Scientist: The target is a glutaredoxin domain-containing protein from Bacillales: MNKQVIVYSAQGCNECNMVKQMLTQEGIPFEVRDVLANPEYQQEVEKFGFMGIPVTVVEDQAVKGFNPDELKKLVELARN

The starting nanobody is: EVQLVESGGGLVQAGGSLRLSCVASGIIFIFYGMAWYRQPPGNERDWVATILFSKPKYADSVKGRFTVSRDNAKNTLYLQMNSLEPEDTATYYCWDENNKIWGQGTLVTVSS

Here is the predicted structure of the unmutated complex.
Amino acid sequence: MNKQVIVYSAQGCNECNMVKQMLTQEGIPFEVRDVLANPEYQQEVEKFGFMGIPVTVVEDQAVKGFNPDELKKLVELARN
Amino acid sequence: EVQLVESGGGLVQAGGSLRLSCVASGIIFIFYGMAWYRQPPGNERDWVATILFSKPKYADSVKGRFTVSRDNAKNTLYLQMNSLEPEDTATYYCWDENNKIWGQGTLVTVSS
Repeated sequence: MNKQVIVYSAQGCNECNMVKQMLTQEGIPFEVRDVLANPEYQQEVEKFGFMGIPVTVVEDQAVKGFNPDELKKLVELARN
Repeated sequence: EVQLVESGGGLVQAGGSLRLSCVASGIIFIFYGMAWYRQPPGNERDWVATILFSKPKYADSVKGRFTVSRDNAKNTLYLQMNSLEPEDTATYYCWDENNKIWGQGTLVTVSS
């Protein structure tokens, strides 16, 4: 079974949609955390040290933005 | 196309106040950090303030005097500058942290 994958996102974010599409194409389920609907999630993004969304997290590893090479590393981590 | 346009600069006496504005177009502003930088005459650009979501950060030299804020509905970043000193004289720039884009700048001159 896959490890938990979290995508910090918001409605209207095209780059966020690209990340979600890639994870879907990889067959990886993920939880969306909407940072505009929930200010708590804004604080979580800041704790990773990133200056915005999207942020994709698996365990203690995080990737900012749509970076296919880095995202593929997270996908492999999620698969074990 | 992303554009940042600063305004509100001018000549002000020491101890005075100014409010700078940066209007953004072509981006959805709330998704990432925005910053103010300034370039004193003959010097390099210095970081002044950053805001990510609702949390500002400030350079030590401006803490307590400057306030960064934004109006997401107007897609506008603000810098309220109080208790201005001659050392605050500079061209002030708006900076988009995500897209790495500068505005054209607005000149602030603080006289004694």

Numbering each chain sequentially, with no antibody scheme, how does this design sit?

Colleague: All structures and outcomes here are computed predictions, untested by experiment. In the binder's CDR1, Ile30 rests on target Leu36, and Phe31 lies against Ala10, Gly12, Cys13 and Ile53. Backbone hydrogen bonds join Phe31 to target Ile53 and Gly33 to target Met51. CDR2 meets the target helix carrying Gln42 and Glu46, while CDR3 reaches Met51 and Lys64. Each candidate is compared with the parent, the best design so far.

Scientist: What about phenylalanine 29 to leucine in CDR1, with leucine 52 to arginine and serine 54 to threonine in CDR2?

Colleague: Phe29 has no stable contact, Leu52 rests on target Glu46 and Met51, and Ser54 grazes Gln42. The set is expected to hurt. No reliable pose emerges, and the replacements can't be judged separately.

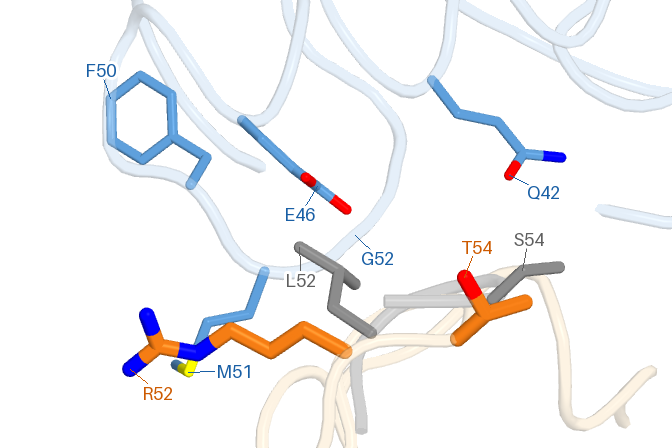
Leucine 52 to arginine and serine 54 to threonine near target Gln42, Glu46 and Met51, with old side chains gray, new ones orange and target residues blue. Here and below, any dashes link polar atoms that lie close in one sampled model; only those that persist from model to model count as bonds in the text.

Scientist: And leucine 52 to tyrosine alone?

Colleague: Replacing that contact with target Glu46 and Met51 is expected to hurt. The binder's placement becomes uncertain, leaving the cause unclear.

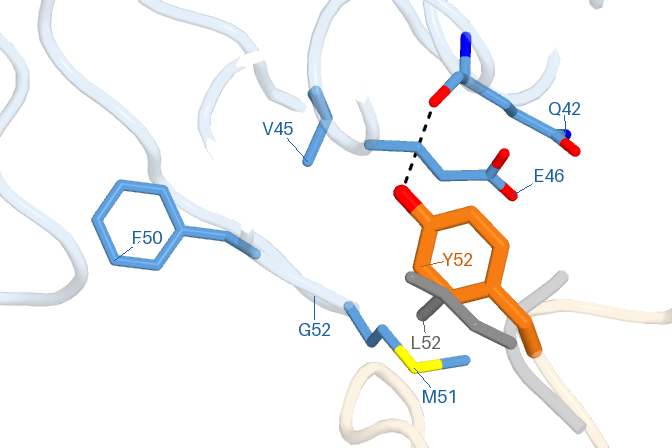
Leucine 52 to tyrosine beside target Gln42, Glu46 and Met51.

Scientist: Suppose leucine 52 to tyrosine comes with glutamate 97 to tryptophan and asparagine 98 to phenylalanine.

Colleague: In CDR3, Glu97 lies on target Met51 and Asn98 hydrogen-bonds to Lys64. Together the replacements are expected to help, and this becomes the parent. Tyr52 lies against target Gln42, Glu46 and Met51 and hydrogen-bonds to the Gln42 backbone. Trp97 covers Met51. Phe98 spreads over target Gly52, Ile53, Pro54, Lys64 and Gly65, with a backbone hydrogen bond to Lys64. Rings plausibly suit this surface because its glycines leave flat backbone exposed. No single replacement earns the credit, though tyrosine alone was insufficient.

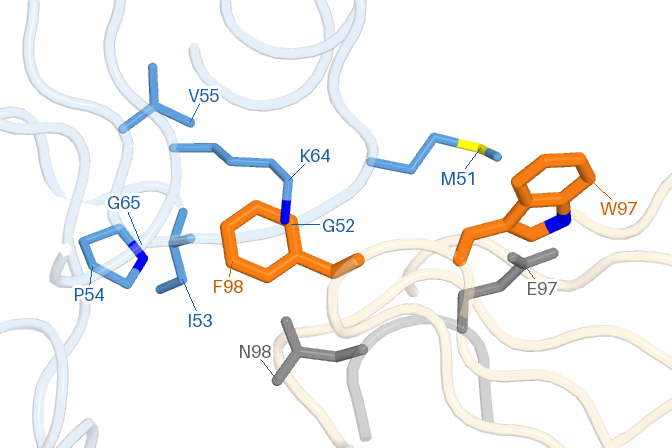
Asparagine 98 to phenylalanine and glutamate 97 to tryptophan near target Met51, Ile53 and Lys64.

Scientist: How does phenylalanine 98 to leucine fare?

Colleague: The ring covers the target's loops around Gly52 and Gly65, and losing it is expected to hurt badly. There is no dependable pose, but hydrophobicity alone seems not to be enough.

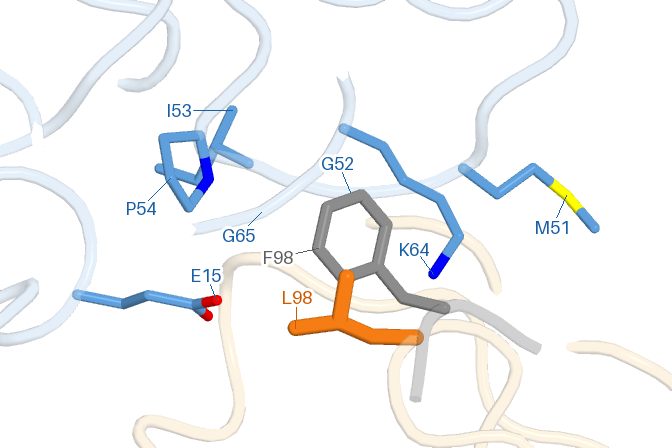
Phenylalanine 98 to leucine, laid onto the parent's pose, near target Gly52, Lys64 and Gly65.

Scientist: What about tyrosine 52 to arginine with asparagine 99 to glutamate?

Colleague: Tyr52 holds the target's helix and Met51, while Asn99 in CDR3 brushes target Glu15. This pair is expected to hurt, and the pose is unresolved. Arginine gives up the ring and glutamate might repel Glu15, but either explanation is conjecture.

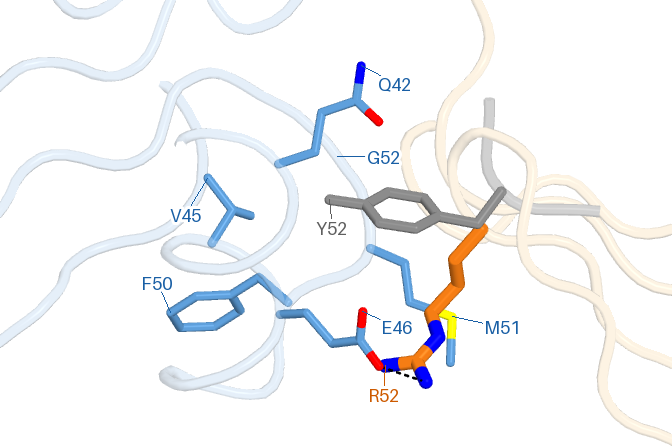
Tyrosine 52 to arginine beside target Gln42, Glu46 and Met51.

Scientist: And phenylalanine 31 to tyrosine with phenylalanine 98 to proline?

Colleague: Phe31 sits by target Cys13, and both rings touch Ile53. The candidate is expected to hurt greatly and can't be placed reliably. Proline removes a ring and constrains the backbone, while tyrosine's hydroxyl may be awkward to bury, so either could contribute.

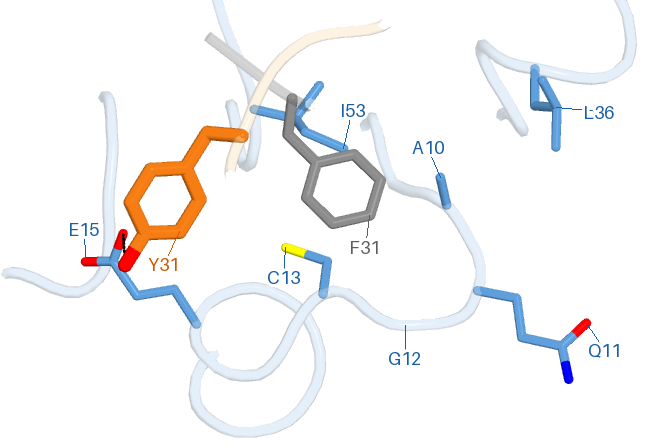
Phenylalanine 31 to tyrosine near target Ala10, Cys13 and Ile53.

Scientist: What does isoleucine 30 to glutamine do?

Colleague: In this parent, Ile30 has no lasting target contact. The replacement is expected to help and is carried forward. Gln30 has none either, so contacts don't explain the gain. A polar residue may simply suit an exposed spot.

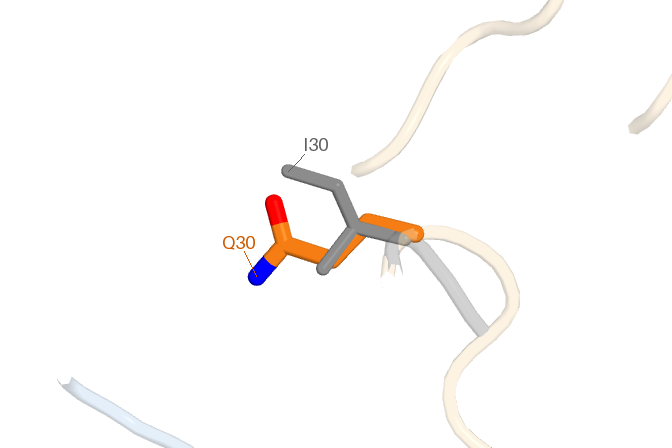
Isoleucine 30 to glutamine, with no target residue near enough to draw.

Scientist: Take tyrosine 52 to arginine, tryptophan 97 to glutamate and phenylalanine 98 to glutamine together.

Colleague: All these rings touch target Met51, and exchanging them is expected to hurt severely. No clear pose remains. Polar side chains probably cover the greasy methionine poorly.

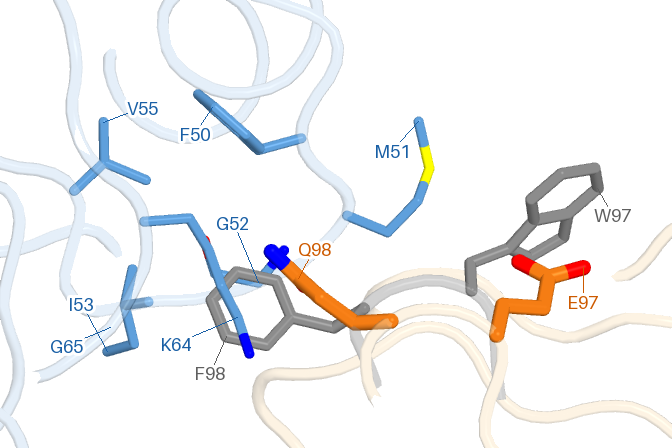
Phenylalanine 98 to glutamine and tryptophan 97 to glutamate near target Met51, Ile53 and Lys64.

Scientist: How about tyrosine 52 to leucine, lysine 55 to isoleucine and tryptophan 97 to valine?

Colleague: Tyr52 and Trp97 share target Met51, and Lys55 in CDR2 skims Gln42 and Gln43. The combination is expected to hurt. Ile55 settles against those glutamines, and Leu52 and Val97 still reach Met51. However, the hydrogen bond to Gln42 goes, and Phe98 loses target Ile53 and Gly65. The smaller side chains may shift how the binder sits.

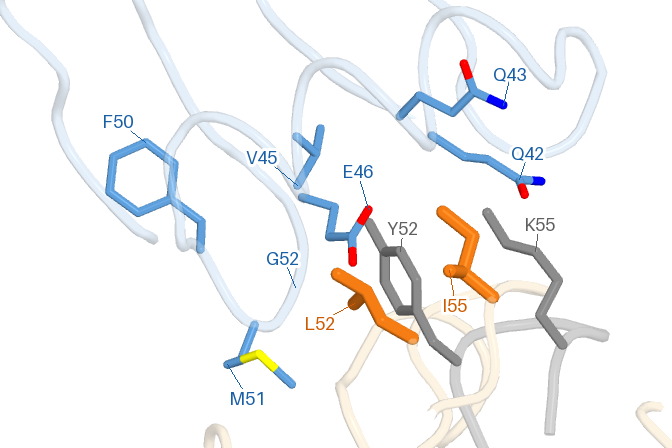
Tyrosine 52 to leucine and lysine 55 to isoleucine near target Gln42, Gln43 and Glu46.

Scientist: And lysine 55 to phenylalanine by itself?

Colleague: Lys55 has only glancing contact with target Gln42 and Gln43. A ring there is expected to hurt. It merely grazes Gln42, and Tyr52 loses target Glu46, suggesting that the bulk disturbs a neighbour while adding little.

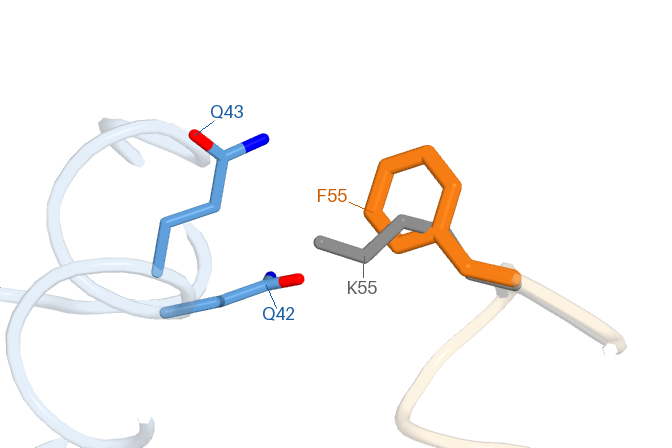
Lysine 55 to phenylalanine beside target Gln42 and Gln43.

Scientist: What happens with methionine 34 to isoleucine?

Colleague: Met34, in CDR1, makes no persistent target contact. Isoleucine is expected to help, and it joins the parent. It also stays off the target, so contacts offer no explanation, though a branched side chain might steady the loop from within.

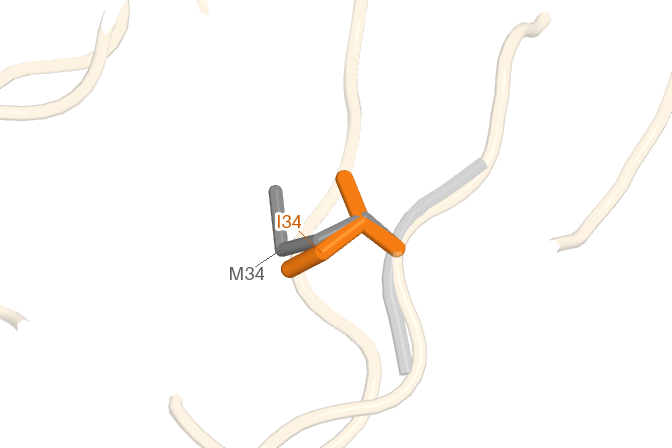
Methionine 34 to isoleucine, with no target residue close enough to show.

Scientist: Consider glutamine 30 to glutamate, tyrosine 52 to leucine and phenylalanine 98 to asparagine.

Colleague: Gln30 now brushes target Leu36, Tyr52 bonds to Gln42, and Phe98 spans Phe50 through Pro54, plus Lys64 and Gly65. These replacements are expected to hurt substantially. Glu30 rests on Leu36, but Leu52 lacks the Gln42 bond and Asn98 offers only a hydrogen bond to Lys64. Binder Lys57 also loses its salt bridge with target Glu46. The lost aromatic coverage is a likely contributor.

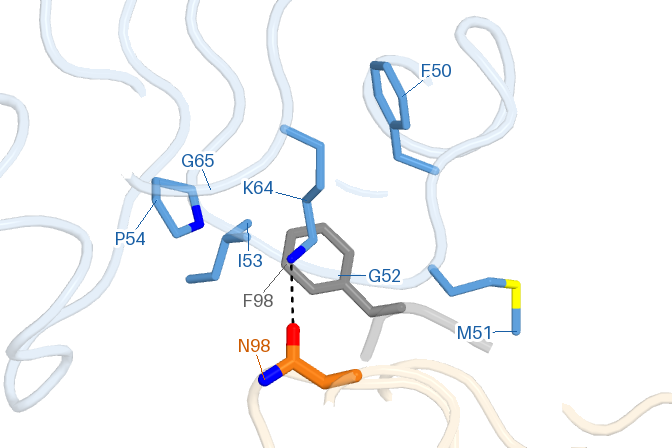
Phenylalanine 98 to asparagine near target Met51, Gly52 and Lys64.

Scientist: What of glycine 33 to serine with tyrosine 52 to phenylalanine?

Colleague: Gly33 bonds to the backbone of target Met51, and Tyr52 to that of Gln42. Changing both is expected to hurt a great deal, with no trustworthy pose. Serine could crowd the backbone pairing, and phenylalanine lacks the hydroxyl, but their effects can't be separated.

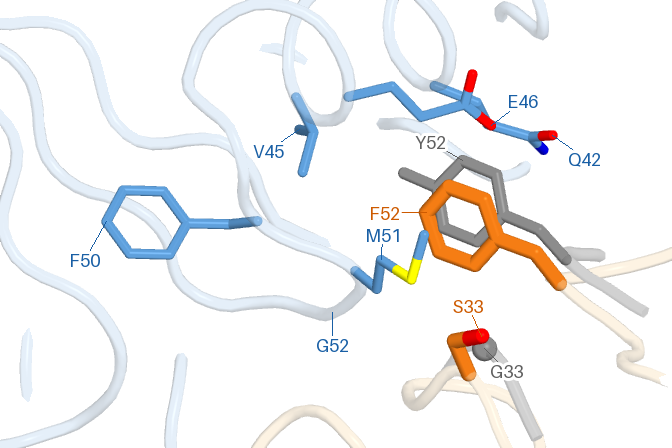
Tyrosine 52 to phenylalanine and glycine 33 to serine near target Gln42, Glu46 and Met51.

Scientist: And threonine 50 to alanine?

Colleague: Thr50, in CDR2, lightly touches target Met51. Trimming it is expected to hurt markedly. Ala50 keeps that light touch, while binder Phe98 loses target Phe50. That hardly explains so large an effect; perhaps threonine supports the surrounding interface residues.

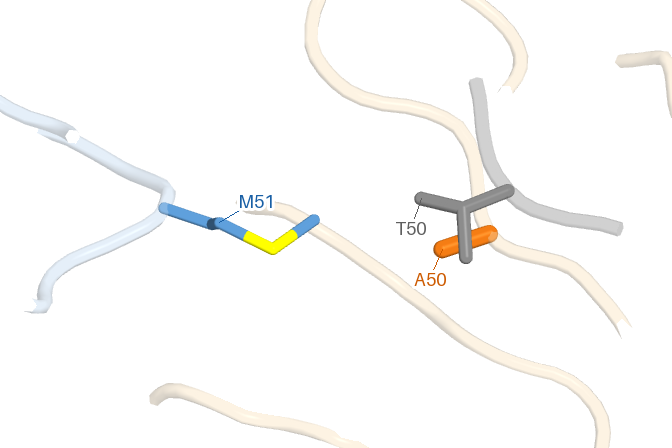
Threonine 50 to alanine beside target Met51.

Scientist: How does tyrosine 52 to isoleucine compare?

Colleague: Tyr52 contacts target Gln42, Glu46 and Met51. Isoleucine is expected to hurt sharply, and it leaves the pose uncertain. Tyrosine's reach and hydroxyl probably matter in this setting, although it was unfavorable when added alone to the starting design.

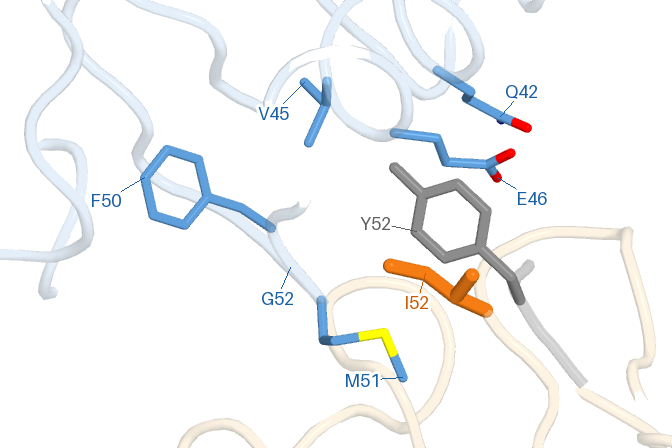
Tyrosine 52 to isoleucine near target Gln42, Glu46 and Met51.

Scientist: What about phenylalanine 98 to methionine?

Colleague: Phe98 covers the target from Phe50 through Pro54, along with Lys64 and Gly65. The replacement is expected to hurt heavily. Met98 retains only Met51, Gly52 and Lys64, without the backbone hydrogen bond, though binder Tyr32 gains a bond to target Glu15. A flexible chain apparently can't match the ring's broad face.

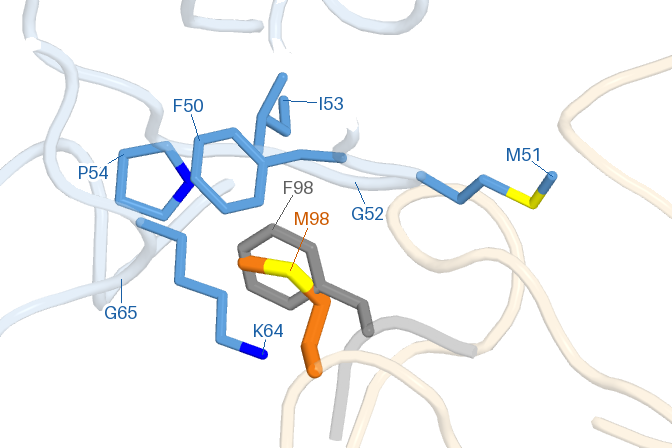
Phenylalanine 98 to methionine near target Met51, Gly52 and Lys64.

Scientist: And phenylalanine 29 to leucine with serine 54 to threonine?

Colleague: Neither residue keeps contact with the target in this parent. The pair is expected to help and is retained. Leu29 and Thr54 also stay clear, so contacts don't account for it. Both appeared in the unfavorable candidate that first introduced Arg52, which casts suspicion on the arginine, although the parents differ.

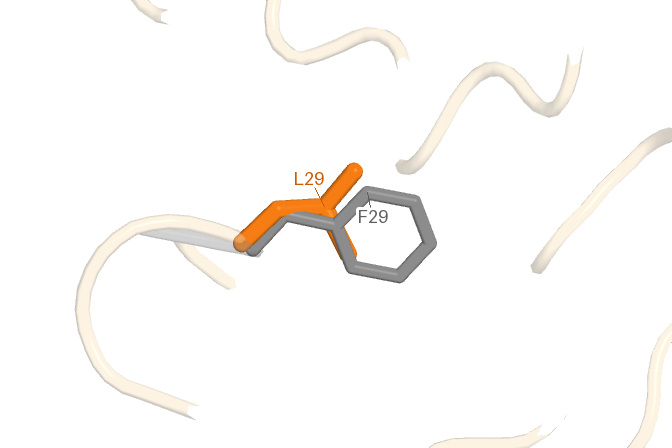
Phenylalanine 29 to leucine, with no target residue within drawing range.

Scientist: Which design is best overall?

Colleague: That last candidate, which is predicted to be far better than the start: EVQLVESGGGLVQAGGSLRLSCVASGIILQFYGIAWYRQPPGNERDWVATIYFTKPKYADSVKGRFTVSRDNAKNTLYLQMNSLEPEDTATYYCWDWFNKIWGQGTLVTVSS

It carries Leu29, Gln30, Ile34, Tyr52, Thr54, Trp97 and Phe98, and its interface is modelled with confidence.

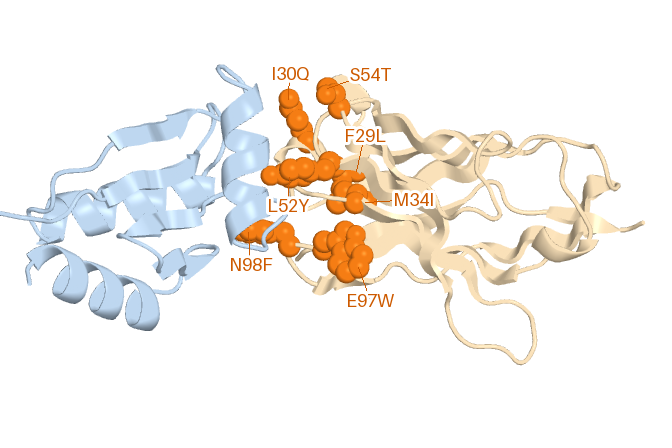
The final complex, with the target pale blue, the binder pale orange and side chains that differ from the start as orange spheres.

Scientist: So what does this target want from a binder?

Colleague: The predictions favor aromatic side chains gathered around target Met51. The clearest case is binder Phe98, for which neither leucine nor methionine substitutes. Tyr52 is favored alongside Trp97 and Phe98, reaching the target's Gln42 backbone, though tryptophan's own contribution is never isolated.

The favored design also keeps Phe31 against target Cys13 and Ile53, a compact Gly33 pairing with the Met51 backbone, Phe53 on target Val35, Leu36 and Gln42, and a positive Lys57 opposite Glu46. At or beyond the binder's contact edge, the predictions prefer Thr50, a polar Gln30, Ile34, and Leu29 together with Thr54.

They argue against alanine at binder position 50, phenylalanine at 55 and isoleucine at 52, and every candidate with Arg52 is expected to hurt. Above all, they disfavor giving up the ring at 98.